# Fitting a nanobody to a PepSY domain-containing protein

How does a binder grip a surface where small polar side chains and exposed backbone lie beside aromatic rings and charged groups? Polar atoms need new partners when they give up water, while rings need nonpolar neighbours of a matching shape. That is the problem posed by this site, made of strands and nearby loops, on a PepSY domain-containing protein from Sphingomonas.

The target sequence is: MNFDRAGWAAERGNYDGESRRGGMVAQLDDAGITVGAARETVRSLLGEPDSTGPAADIYFLGRSATGPSFETYRIDYDSAGKVRAARVQRS

The starting binder is a nanobody (VHH): QVQLVESGGGSVQAGGSLRLSCAASGSIFSIYTMAWFRQAPGKGREGVAVIGSGTYYADAVKGRFTISQDNAKNTLYLQMNSLKPEDTAMYYCAAAQIRLPGPILLHAEFYHYWGQGTQVTVSS

A model of the two together, with the target as the first chain:
Amino acid sequence: MNFDRAGWAAERGNYDGESRRGGMVAQLDDAGITVGAARETVRSLLGEPDSTGPAADIYFLGRSATGPSFETYRIDYDSAGKVRAARVQRS
Amino acid sequence: QVQLVESGGGSVQAGGSLRLSCAASGSIFSIYTMAWFRQAPGKGREGVAVIGSGTYYADAVKGRFTISQDNAKNTLYLQMNSLKPEDTAMYYCAAAQIRLPGPILLHAEFYHYWGQGTQVTVSS
Repeated sequence: MNFDRAGWAAERGNYDGESRRGGMVAQLDDAGITVGAARETVRSLLGEPDSTGPAADIYFLGRSATGPSFETYRIDYDSAGKVRAARVQRS
Repeated sequence: QVQLVESGGGSVQAGGSLRLSCAASGSIFSIYTMAWFRQAPGKGREGVAVIGSGTYYADAVKGRFTISQDNAKNTLYLQMNSLKPEDTAMYYCAAAQIRLPGPILLHAEFYHYWGQGTQVTVSS
């Protein structure tokens, strides 16, 4: 499966409108963002998170095509720094 | 680990002033974005003010509220002047390491640490 890393990176800084990142989320599991993946692997694929905490990274996915809401992709890590869950969140 | 504790809430008549404080553990303000949020009964948490790479205010409080921080005391402040009954809410201190700017930082989804809240009640 061919995750478009360049397309994902090109949306960095696009916080005011629609973004292509939302349409790429379906490819992330096959690209290696699965339970057990290292945090470093996630960071190398997706780049720096838009928000980060001790056990989570958050990437902005753009605003809804049909309204003012937006989506984020949240990746939670266990105490060993491995992905425990990854999901889209809608505002 | 970051711990946040709010204080300074209370009851006040419309037109009055209050200053909220948020004590933070450790010296975190140089690398963390700090914010005040509020939640009125039956409503979601809404952003009030943010301080980090820039300073941002919700339209409803602009000109009346001022966010500030004292790094020596590890304390975040919200000076609230010209209070209105619609400012009645539980006020929360929040923090995260955030690498984006702008008013979108008024959205709660980006914050990883939260205090317990302090109640502000404004009567007419």

All structures and binding changes here are computed predictions, not laboratory measurements. Residues are numbered sequentially along each chain, not by an antibody scheme. The nanobody meets the target through its third variable loop, CDR3, and each round tests a substitution against the best design so far, the current lead.

1. True or false: changing Gln97 to Gly in CDR3 weakens binding. True, the predicted binding is weaker. The backbone of Gln97 hydrogen bonds to that of target Thr52, but the variant cannot be placed reliably on the target, so its contacts are unknown. Glycine can make the same bond in principle, though its flexibility may unsettle the pairing. The starting design remains the lead.

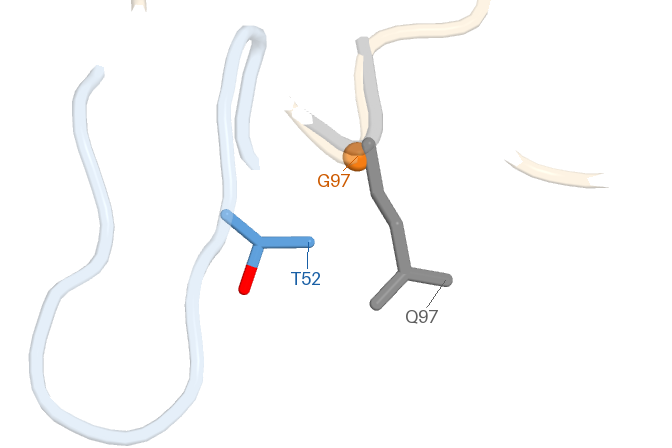
Gln97 to Gly beside target Thr52, with the old side chain in gray, the new residue in orange and the target in blue. Dashes in these pictures mark polar contacts in a single prediction; some don't hold up in repeat predictions, and the text doesn't count them.

2. Does the Ile98 to Leu variant bind less well than the current lead? Yes, less well in the prediction. Isoleucine at this CDR3 position only grazes target Asp50 and Ser51. Leucine settles against Ser51, while farther along the loop binder Glu109 loses contact with target Ser91. This exchange does not clearly explain the decline. Ile98 stays.

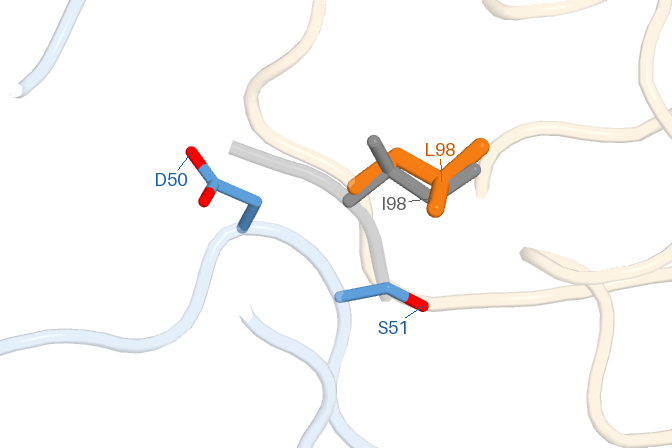
Ile98 to Leu, with target Asp50 and Ser51.

3. Does Gly54 to Ser in CDR2 reduce affinity for the target? No, the computed affinity seems steady. Neither residue makes a lasting contact with the target, so the added hydroxyl presumably has little to gain or disturb. The current lead keeps its glycine.

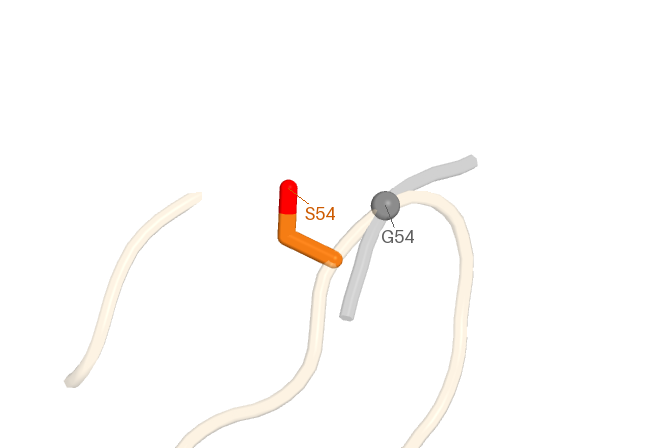
Gly54 to Ser, with no target residue near enough to draw.

4. Could Glu109 to Gln in CDR3 boost binding? Yes, it is predicted to. Glutamate rests against target Phe70 and Ser91. Glutamine keeps Phe70, gives up Ser91 and forms a hydrogen bond to target Thr72. The two side chains are similar in size, but a neutral amide can donate hydrogen bonds and is easier to shield from water, which may suit a place beside an aromatic ring. Gln109 is carried forward.

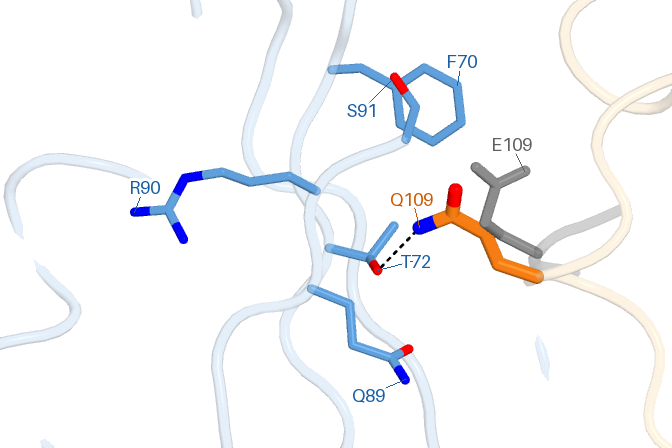
Glu109 to Gln, with target residues including Phe70, Thr72 and Ser91.

5. Does Ile104 to Leu in CDR3 raise, lower or preserve binding? It raises the predicted binding. Isoleucine lies against target Phe60 and Phe70, and leucine keeps both while also reaching target Tyr15. Leucine branches one carbon farther from the backbone, which plausibly lets it fill this aromatic patch better without disturbing the rest of the loop. Leu104 joins the current lead.

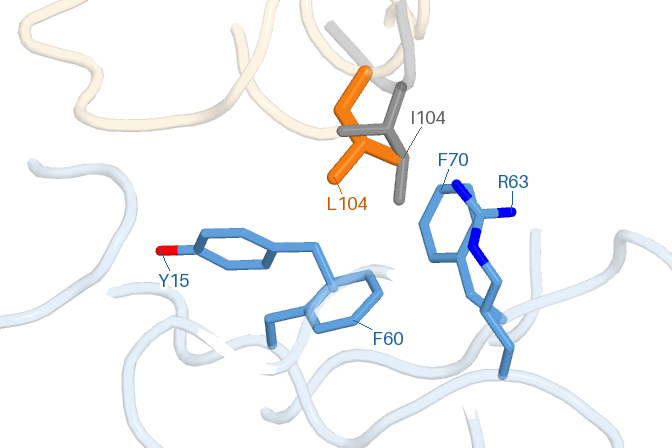
Ile104 to Leu, with target Tyr15, Phe60, Arg63 and Phe70.

6. Is the Tyr113 to Asn variant worse at binding than the current lead? Yes, it is predicted to be far worse. At the end of CDR3, tyrosine leans on target Pro54, whereas asparagine finds no stable contact. Aromatic rings pair well with the ring of proline, and a short polar amide probably cannot replace that broad surface. Tyr113 is retained.

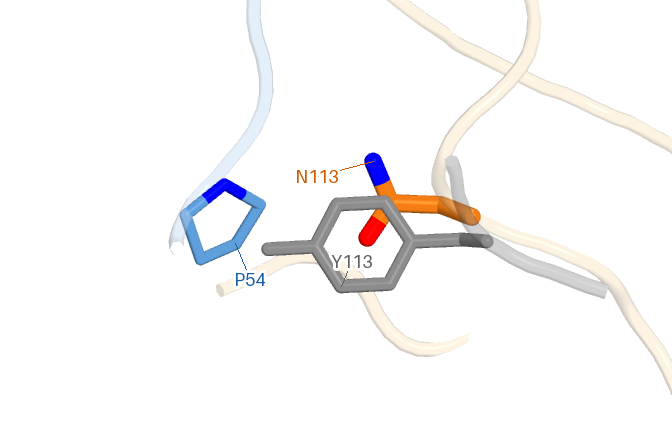
Tyr113 to Asn, with target Pro54.

7. True or false: Arg99 to Lys in CDR3 makes the nanobody a weaker binder. False, its modelled binding barely shifts. Both residues keep backbone hydrogen bonds with target Tyr15 and Asp50. Arginine sits near the like charge of target Arg12, while lysine instead forms a salt bridge with target Glu48. That looks attractive, but salt bridges often do little more than repay the cost of shedding water, which may be the case here. Arg99 stays.

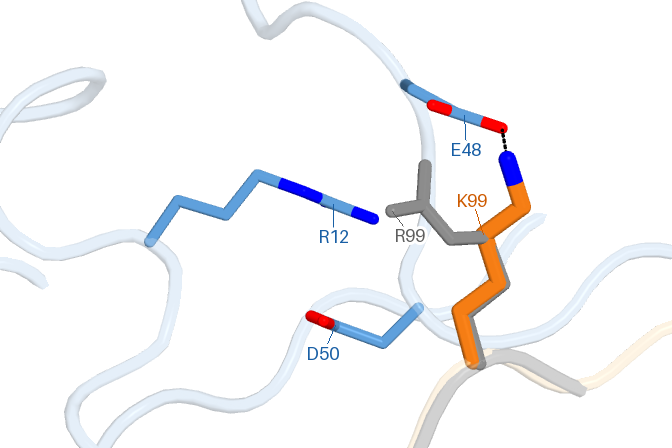
Arg99 to Lys, with target Arg12, Glu48 and Asp50.

8. Does the Leu104 to Pro variant bind less well than the current lead? Yes, its predicted binding is much poorer. Proline still touches target Tyr15, Phe60 and Phe70, but its neighbours shift. Binder Gln109 and Phe110 both leave target Phe70 and pick up other contacts, and binder Arg99 loses its backbone hydrogen bond to target Tyr15. Proline's constrained backbone probably reshapes the loop. Leu104 remains.

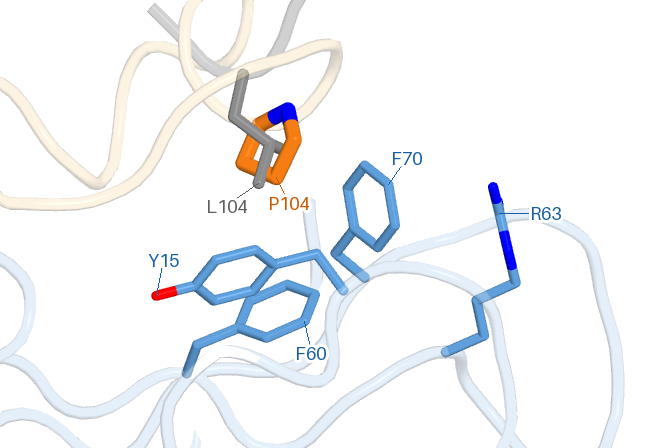
Leu104 to Pro, with target Tyr15, Phe60, Arg63 and Phe70.

9. Does Ala96 to Gly at the base of CDR3 reduce affinity? No, the computed affinity seems to increase. Alanine only brushes target Ser51, and glycine has no consistent contact at all, but nearby binder Ile98 now rests against Ser51. The benefit is probably indirect: losing a methyl group or freeing the backbone may let the loop sit closer to the target strand. Gly96 is carried forward.

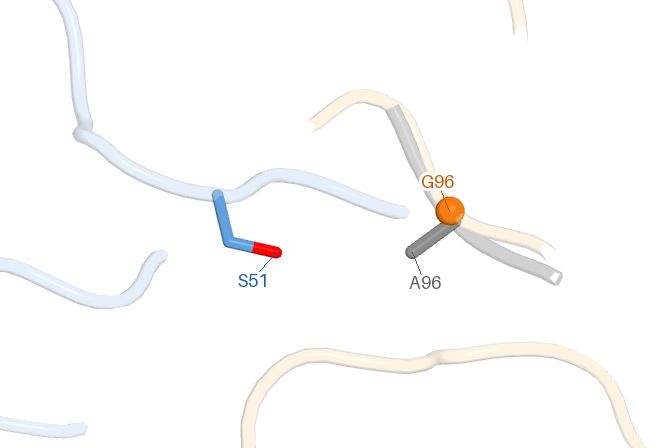
Ala96 to Gly, with target Ser51.

10. Could His112 to Arg in CDR3 strengthen binding? No, it is predicted to weaken binding sharply. Histidine hydrogen bonds to target Ser51 and nestles among target Thr52, Gly53, Ala56 and Ile58. The variant yields no trustworthy bound arrangement, so arginine's contacts cannot be read. A niche that suits a compact ring may have no room for a long, charged side chain. His112 stays.

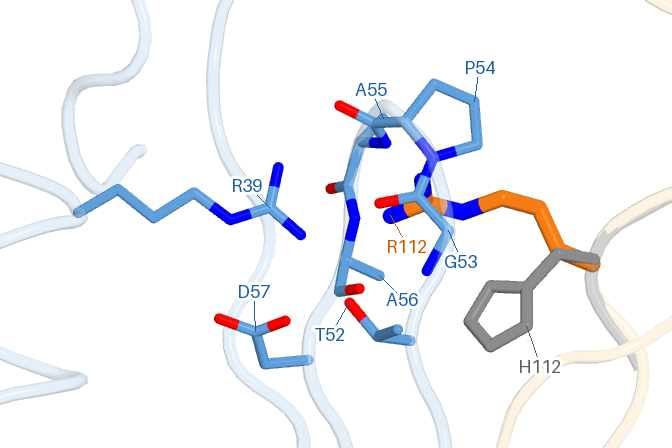
His112 to Arg, laid onto the earlier design's pose, with target residues including Thr52, Gly53 and Ala56.

11. Does Pro101 to Ile in CDR3 raise, lower or preserve binding? It lowers the expected binding. Proline sits against target Tyr15, while isoleucine holds no steady contact. Binder Arg99 gains packing against target Glu48 and Asp50 but loses its hydrogen bond to Tyr15, and binder Ile98 and Leu100 lose contact with target Ser51 and Asp50 respectively. Proline seems to shape this stretch as well as touch the target, and it is kept.

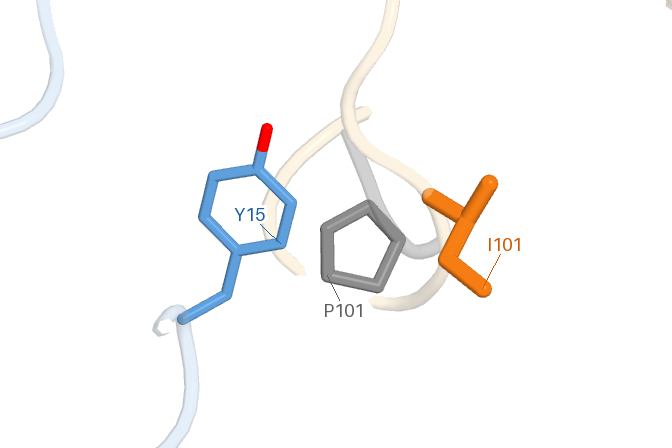
Pro101 to Ile, with target Tyr15.

12. Is the Phe110 to Leu variant worse at binding than the current lead? Yes, it is computed to be worse. This CDR3 phenylalanine spans target Ser51, Ile58, Phe70 and Thr72. Leucine preserves the backbone hydrogen bond to Ser51 but none of that packing, probably because it is too small to cover the patch. New contacts elsewhere, including binder Leu100 against target Phe60, do not make up the difference. Phe110 remains.

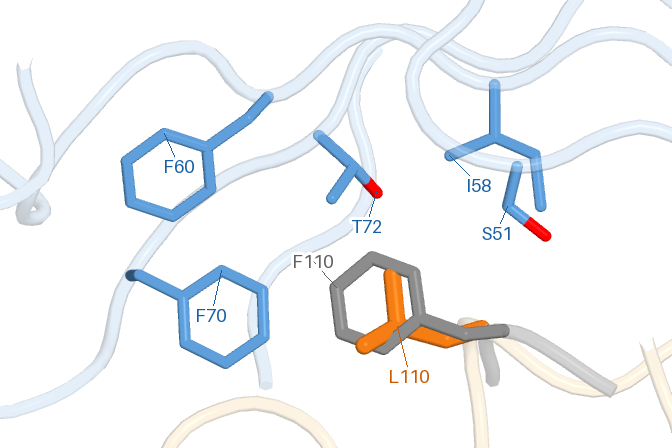
Phe110 to Leu, with target Ser51, Ile58, Phe60, Phe70 and Thr72.

13. True or false: with Gly96 now in the binder, Leu104 to Pro weakens binding. True, the predicted loss is again large. As in round 8, proline keeps leucine's aromatic partners while binder Gln109 and Phe110 come away from target Phe70. Binder Ile98 also leaves target Ser51, and gains such as a salt bridge from binder Arg99 to target Glu48 bring no rescue. The repeated loss at Phe70 again suggests a distorted loop, and Leu104 stays.

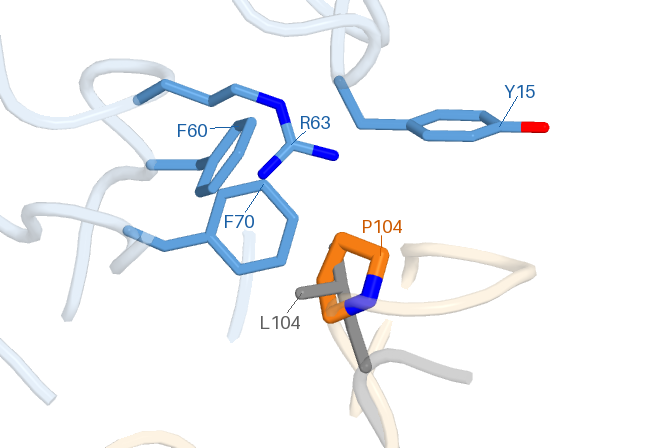
Leu104 to Pro, shown among target Tyr15, Phe60, Arg63 and Phe70.

14. Does the Ile98 to Leu variant, made on this later background, bind less well than the current lead? No, it is predicted to bind about as well. Both side chains now lie against target Ser51, and the variant adds a salt bridge between binder Arg99 and target Glu48. The contrast with round 2 suggests that the effect depends on the surrounding loop, though no single intervening substitution can be credited. Ile98 is kept.

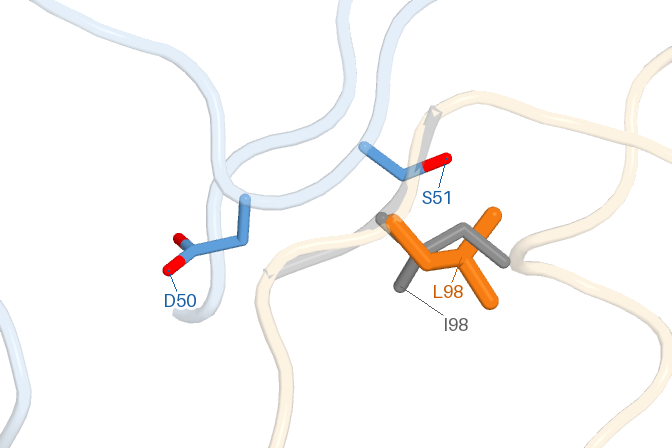
Ile98 to Leu, shown beside target Asp50 and Ser51.

15. Does Phe110 to Tyr reduce affinity? Yes, the modelled affinity seems to fall steeply. Tyrosine keeps the backbone hydrogen bond to target Ser51 and the packing against Ser51, Ile58 and Thr72. However, it loses target Phe70, as do binder His107 and Gln109. The added hydroxyl may be too bulky or too polar for this spot, pushing the loop off that ring. Phe110 stays.

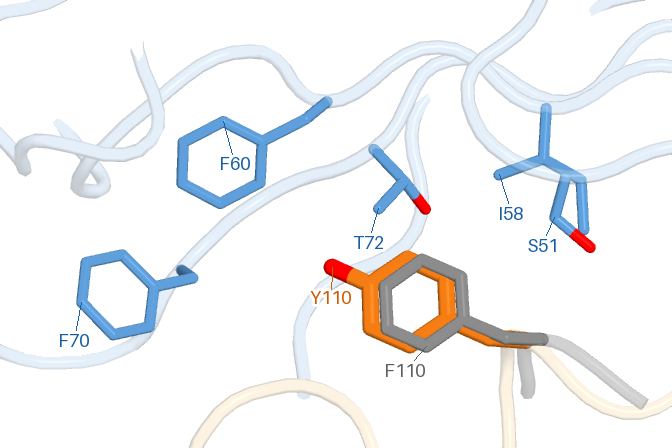
Phe110 to Tyr, with target Ser51, Ile58, Phe60, Phe70 and Thr72.

16. Could Leu104 to Ile boost binding in the present loop? No, it is expected to reduce binding. Isoleucine holds target Phe60 and Phe70 but no longer reaches Tyr15, and binder Arg99 loses its backbone hydrogen bond to that same tyrosine. This mirrors round 5 and supports the idea that side-chain shape matters here even at equal size. Leu104 is retained.

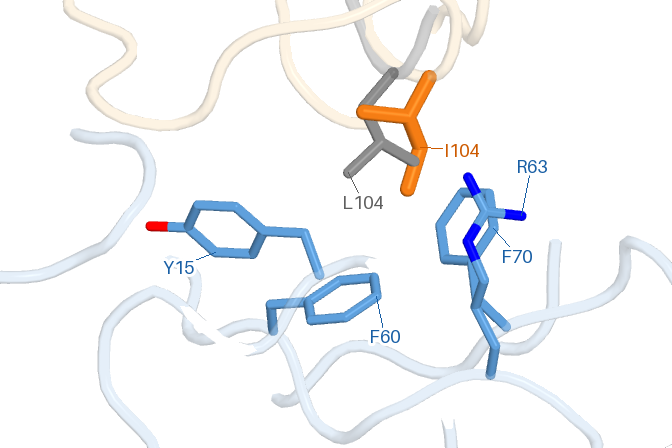
Leu104 to Ile, with target Tyr15, Phe60, Arg63 and Phe70.

The best design overall is the lead from round 9, which combines Ala96 to Gly, Ile104 to Leu and Glu109 to Gln. It is predicted to bind far better than the starting nanobody, and its interface is modelled with confidence.

Its sequence is: QVQLVESGGGSVQAGGSLRLSCAASGSIFSIYTMAWFRQAPGKGREGVAVIGSGTYYADAVKGRFTISQDNAKNTLYLQMNSLKPEDTAMYYCAAGQIRLPGPLLLHAQFYHYWGQGTQVTVSS

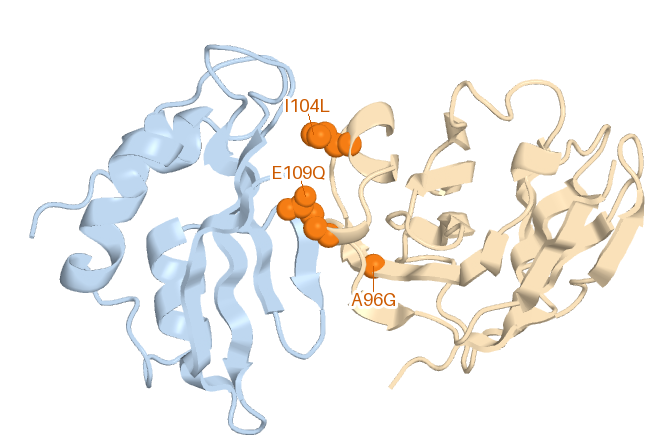
The final complex, with the target in pale blue, the binder in pale orange and the side chains that differ from the start as orange spheres.

So what does this target want? The predictions favor a CDR3 that pairs its backbone with a target strand while covering the aromatic patch alongside. Binder Gln97 and Arg99 supply the pairing with target Thr52 and Asp50, and lysine serves about as well at 99. Glycine is favored at binder position 96, but not next door at 97.

Over target Tyr15, Phe60 and Phe70, the predictions favor closely fitted nonpolar residues in the binder: proline at 101, leucine at 104 and phenylalanine at 110, with Leu100 and His107 also making contact. They prefer a neutral amide at 109 to bond with target Thr72, a compact histidine at 112 beside target Ser51, and tyrosine's ring at 113 against target Pro54.

The substitutions most worth avoiding are proline at 104, tyrosine at 110, arginine at 112 and asparagine at 113. Isoleucine at 101 or 104 and leucine at 110 also carry a predicted cost. Even a similar-looking replacement is best judged by whether the whole loop stays seated, especially on target Tyr15 and Phe70.